Changing a minibinder against enterochelin esterase

Target, enterochelin esterase from Actinomycetes: MDGSVREVRVPVRGLGSAVSARVWSPADASDDEPLPLLLAHDGPEYDERADLTAYAAAMVAAGRLPRHRIALLAPGDRNAWYSANTAYAAGLCLAVVPALSAEFAVRGRPAGMGASLGALAMLHAQRRYPGTFGGLFLQSGSYFVPVYDHMEAGFDRFGRIVRWVSATRRATHAAETVPVVLTCGTFEENLRNNRLMGRALTRQRYPVRLVEAAGVHDWSSWRSCFDPYLTDLLAEAWRAA

Starting minibinder: MEYFLKFYTEEELEKKIIDFFKDVVKDYLNNGGKLSEQEIEEYRNEYEFLIELYEIMREYEREKER

Folding the sequences together gives this model.
């Protein structure tokens, strides 16, 4: 953990509850020192199951990343919040990011990450509130398509996701483009979905890196993609900030 | 909630509200002229949040003028 963690709760009326984050900071940083910020959806599991803050500390010690903070976002009502929920996107971009920026001085625009529904939520927020994020790291995203995802049809948010994904893939341009890394395990059911989204974002002029690595839909496989792919994204996003 | 005042101008927030309506109409039309009860609730929640922030912004701007 080589740093300190502090919990922040940001009330969001549109969600009927607060968004909670555990904010990891370098051990010697004061709150008013401007540092880059990474937001991680499913933050506690990314840290507990994929060692995200240990990874970050190692990259800083190796000179591969600058000193930075990570906001480990608690998922809350995960299936509702992460399924193309416009109130969540508004809460994240208009309340959570500003509140974190007031609590911990943030240099530049935050980068954002997530896995599965969390990757969908992260992309959805960037598309809906352009200007908020400077780079996206999206693992095994739940970019559902009806012809491929019959097993998901019983999920009560499936139709919402499919419609949002379809509209997003069909768009001819984006209001803003930022660097995007997509990762997906080669044995995952959603590999085709991630290929399709990667191609769509590329057509819309996002700088896209699609990483297909041997792996499955789990935290171990996602952790294996942090170095070099998360590292490269953050180094680029925070250099250009 | 006043932290957003440092990150957004009144004009930017007005644009977000306009874009909200454009997106809702487009989603509605692309879905055969209907939205589920759940989708309506989520859009209502976003709308009410945007309006709340806009009213805070307007009050902030009026107080700056005094």

All structures and outcomes here are computed predictions of the binding interface, not measurements.

Is Q38->E, in the binder's third helix, predicted to bind the target more strongly? Prediction: No, it appears comparable. Glutamine hydrogen-bonds to the target's R157, and glutamate forms a salt bridge instead, apparently an even trade. The starting design remains the parent, the best so far.

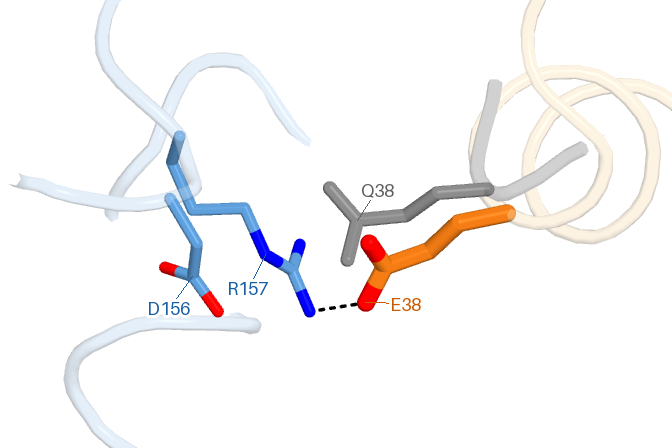
Q38->E near the target's D156 and R157, with the old side chain gray, the new one orange and target residues blue. Only one of the repeated predictions is pictured each time, with dashes for its possible hydrogen bonds; a bond that most other predictions lack is treated as absent in the text.

Is Y43->Q, in the same helix, worth pursuing? Prediction: No, it binds far worse. Tyrosine rests against the target's T86, and with glutamine the binder cannot be placed reliably. The ring may supply a broad surface that a slimmer side chain lacks.

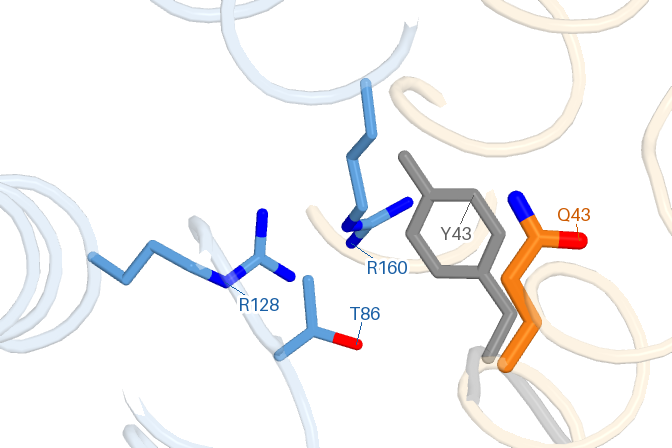
Y43->Q near the target's T86, R128 and R160.

Would E52->Y, further along that helix, bind more weakly than the parent, or more strongly? Prediction: More strongly, most likely. The salt bridge to the target's R13 goes, but tyrosine still lies against that arginine, a pairing that often suits aromatic rings. Binder residues K16 and Y43 also gain hydrogen bonds, to the target's R128 backbone and R160 respectively. This becomes the parent.

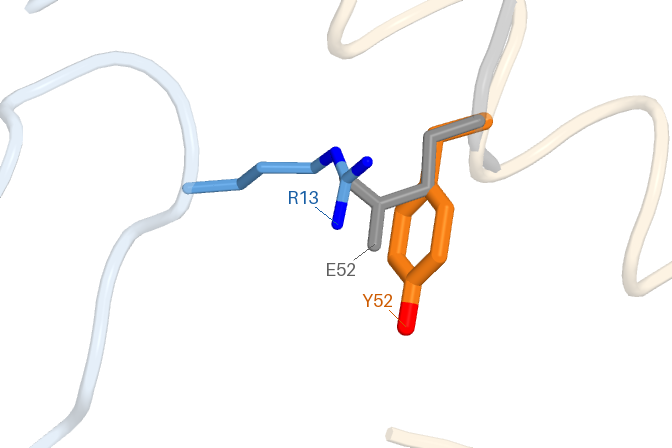
E52->Y beside the target's R13.

Would passing over K16->V, in the second helix, together with Y52->R mean missing a better binder? Prediction: No, binding declines sharply. In the parent, K16 touches the target's R128 and Y129, and Y52 meets its R13. The variant has no dependable placement. Valine is a poor helix former and the new arginine could repel R13, but this step cannot separate the two.

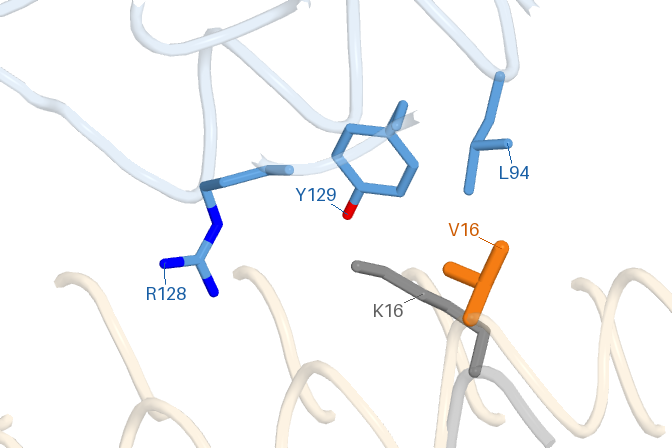
K16->V near the target's L94, R128 and Y129.

Would N31->D, in the second helix, be a step backward? Prediction: Yes, binding worsens greatly. A hydrogen bond to the target's R163 becomes a salt bridge, but the binder's D27 loses its own bridge to R163, and its Q38 loses the hydrogen bond to the target's R157. The added acid may compete for an arginine that already has partners.

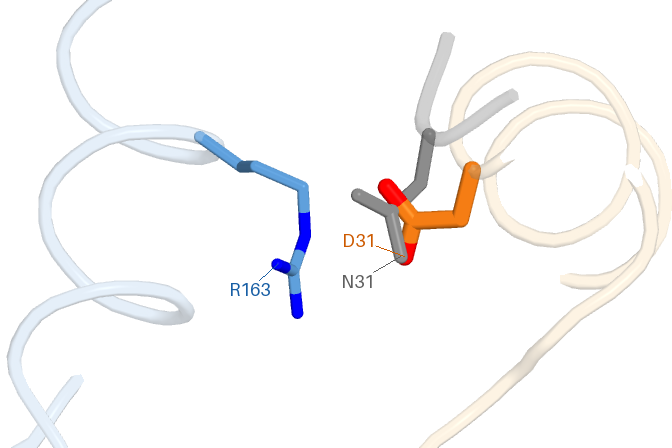
N31->D beside the target's R163.

Does Y43->N compromise recognition of the target? Prediction: Yes, severely. The parent's tyrosine touches the target's T86 and hydrogen-bonds to its R160, while asparagine yields no trustworthy complex. As with glutamine, an amide seems a poor substitute for the ring.

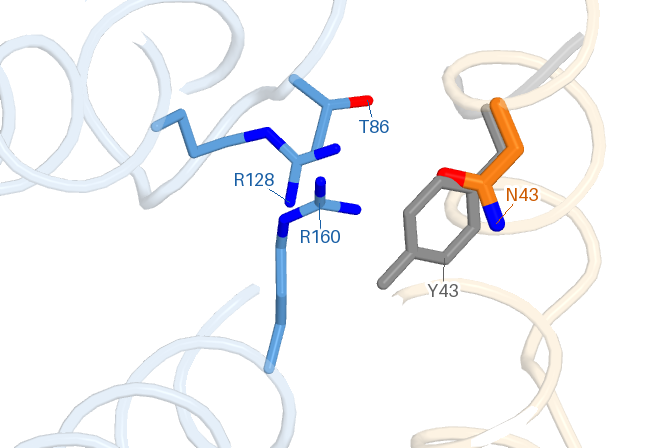
Y43->N near the target's T86, R128 and R160.

Is N45->P with Y52->W, both in the third helix, expected to bind more strongly? Prediction: No, it appears to bind more weakly. Tryptophan stays against the target's R13. Proline still touches the target's G14 but loses asparagine's hydrogen bond to that backbone, and may strain the helix. Either change could be responsible, and the parent stands.

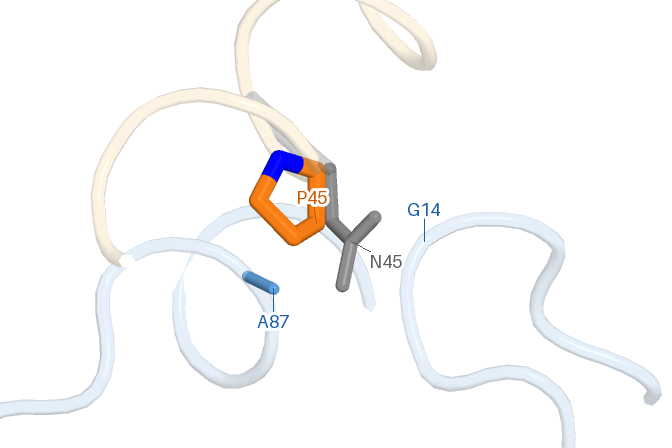
N45->P near the target's G14 and A87.

Is Y8->I, in the loop after the first helix, worth pursuing? Prediction: Yes, it binds better. Isoleucine keeps tyrosine's contact with the target's L94 and gives up a hydrogen bond to the C93 backbone. A compact hydrophobic side chain may fit better here, though the contacts, which only thin out, do not explain the gain. This is the new parent.

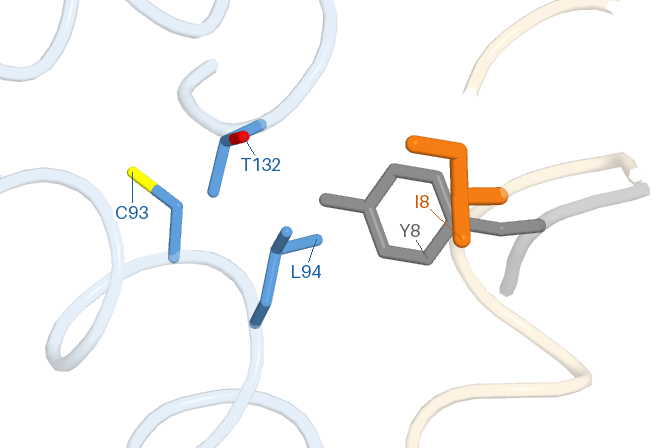
Y8->I near the target's C93, L94 and T132.

Would E48->D with F49->L, neighbors in the third helix, weaken or strengthen binding? Prediction: Strengthen it, most likely. E48 has no consistent partner, whereas the shorter aspartate forms a salt bridge with the target's R13. F49 touches the target's R13, A90 and L94, and leucine keeps only A90. The smaller side chain might leave R13 freer to meet the acid, but neither change is tested alone. Both are carried forward.

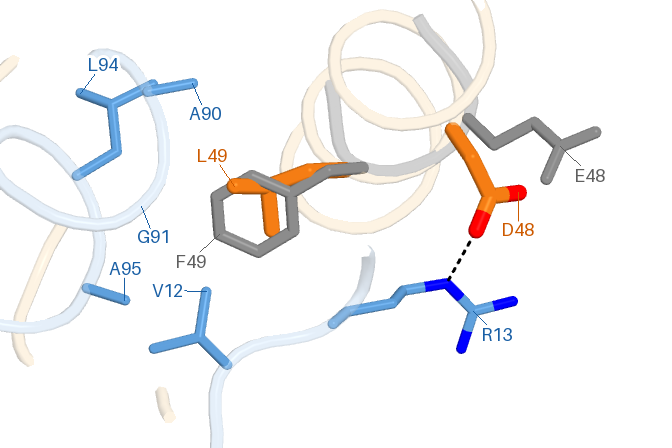
E48->D and F49->L near the target's R13, A90, L94 and A95.

Would skipping Q38->S with N45->G mean missing a better binder? Prediction: No, it binds about the same. The hydrogen bonds to the target's R157 and G14 backbone disappear, and the small replacements only graze the surface. Those bonds seem dispensable, although the binder's L49 gains a contact with the target's R13 that could compensate. The parent is kept.

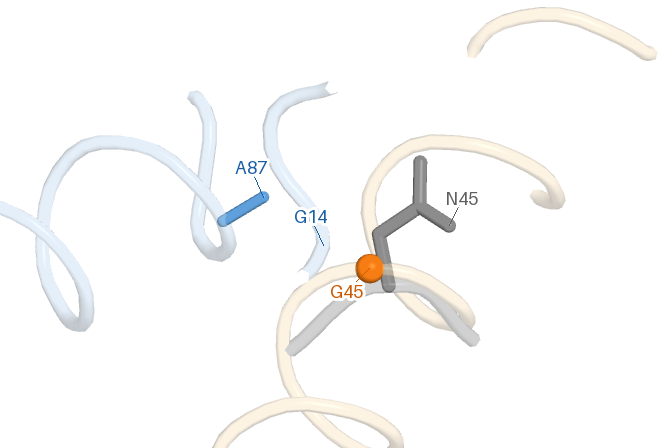
N45->G near the target's G14 and A87.

Would Y43->R set the binder back? Prediction: Yes, binding becomes far worse. Tyrosine sits against the target's T86, and with arginine no convincing arrangement emerges. Nearby target arginines could repel it, but neutral replacements also fare badly, so the missing ring is the likelier common cause.

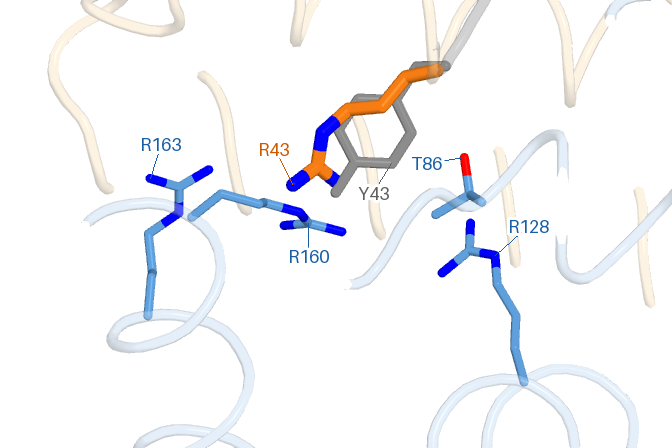
Y43->R overlaid on the parent's pose, near the target's T86, R128, R160 and R163.

Does K16->I compromise recognition? Prediction: Yes, recognition suffers. Lysine lies along the target's R128 and Y129 and hydrogen-bonds to the R128 backbone, despite the two positive charges being close. Isoleucine merely brushes the target's L94 and Y129. The cost could come from the lost contacts or from a shape that, like valine's, branches close to the backbone.

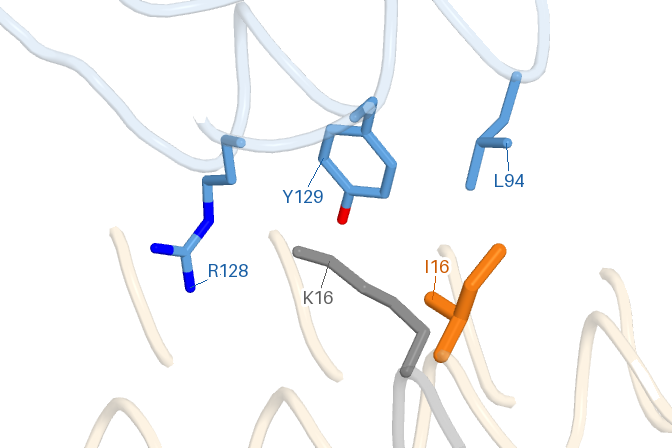
K16->I near the target's L94, R128 and Y129.

Is E42->Y with N45->T, in the third helix, predicted to bind more strongly? Prediction: No, it appears much weaker. Tyrosine adds contacts with the target's A80, A84, T86 and R160, but replaces glutamate's salt bridge to R157 with a hydrogen bond. Threonine touches the target's G14 and A87 without asparagine's hydrogen bond. The lost charge pair may matter, though the changes are not separated. More contacts evidently need not mean a better design.

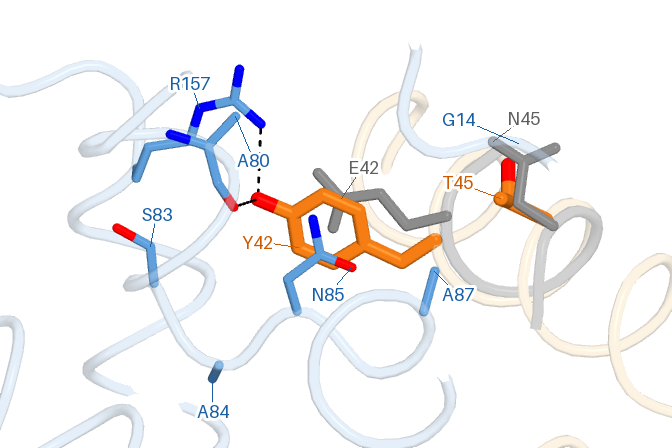
E42->Y and N45->T near the target's G14, A80, N85, A87 and R157.

Is E39->D, also in the third helix, worth pursuing? Prediction: Not for binding, which is essentially unchanged. Both acids form a salt bridge with the target's R163, whose flexible side chain can presumably accommodate either length. E39 stays.

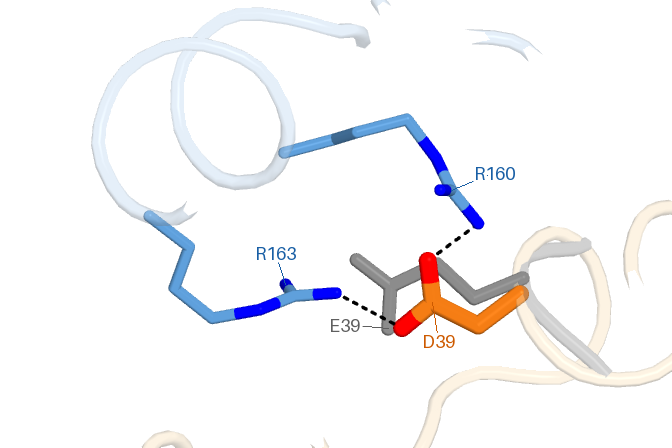
E39->D near the target's R160 and R163.

Would K16->A bind more weakly than the parent, or more strongly? Prediction: Probably neither, as they are roughly equal. Alanine gives up lysine's hydrogen bond to the target's R128, along with the charge repulsion, and hardly reaches Y129. Lost contacts alone therefore seem unlikely to explain the isoleucine result. Lysine and alanine both suit helices, which points toward branching as the problem. K16 stays.

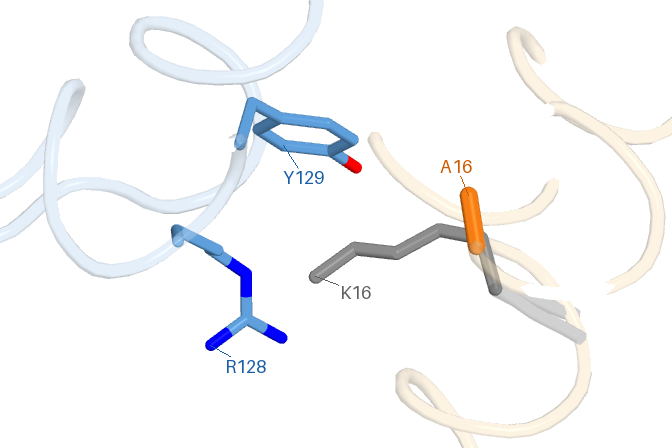
K16->A near the target's R128 and Y129.

Would leaving out E46->R, in the middle of the third helix, mean missing a better binder? Prediction: No, binding falls steeply. Glutamate hydrogen-bonds to the target's T86 and Y129, touches A90 and forms a salt bridge with R128. With arginine, the binder finds no credible position. Reversing the charge probably dismantles this network and repels R128.

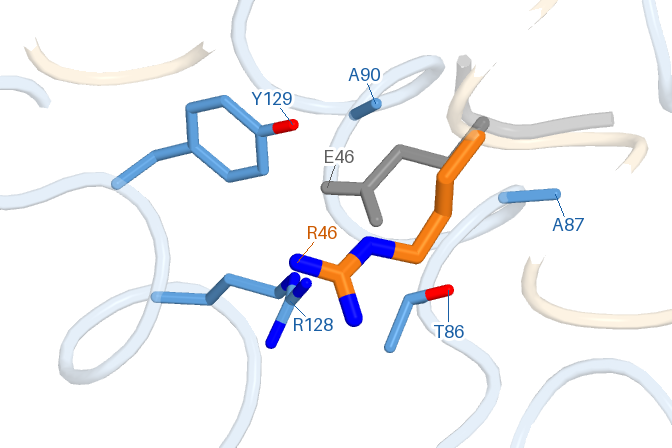
E46->R overlaid on the parent's pose, near the target's T86, A90, R128 and Y129.

The best design overall carries Y8->I, E48->D, F49->L and E52->Y. It is predicted to bind far better than the start, with a confidently modelled interface.

Final minibinder: MEYFLKFITEEELEKKIIDFFKDVVKDYLNNGGKLSEQEIEEYRNEYDLLIYLYEIMREYEREKER

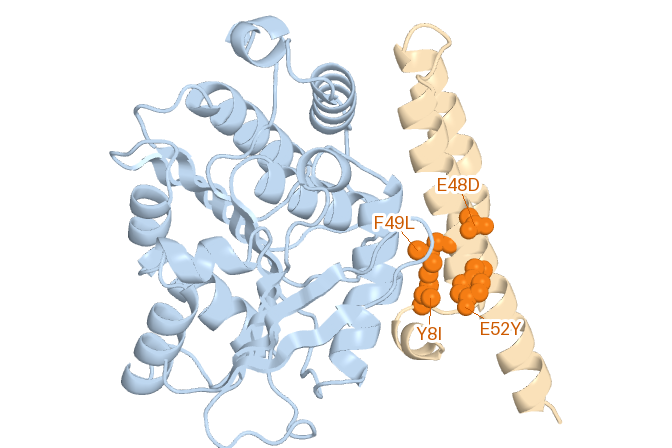
The final complex, with the target pale blue, the binder pale orange and side chains that differ from the start as orange spheres.

For this arginine-rich target surface, the predictions favor well-placed acids alongside aromatic and hydrophobic side chains. The clearest needs are in the binder's third helix: tyrosine at 43 against the target's T86, and glutamate at 46 linking its T86, R128 and Y129. The binder's D23, D27, E39 and E42 add salt bridges to the target's R128, R160, R163 and R157, and position 39 accepts either acid.

Around the target's R13, the predictions favor tyrosine at binder position 52 and the pairing of D48 with L49. Isoleucine is preferred to tyrosine at 8. The binder's Y3, F4 and F7 cover the target's P98, and its L53 meets L94, though these four are never varied. Binder positions 16, 38 and 45 appear able to spare their hydrogen bonds.

The predictions argue against replacing the ring at 43, putting a positive charge at 46, adding an acid at 31 or placing isoleucine at 16. Valine at 16, tyrosine at 42, proline or threonine at 45, and arginine or tryptophan at 52 also warrant caution, though each fares poorly only as part of a pair.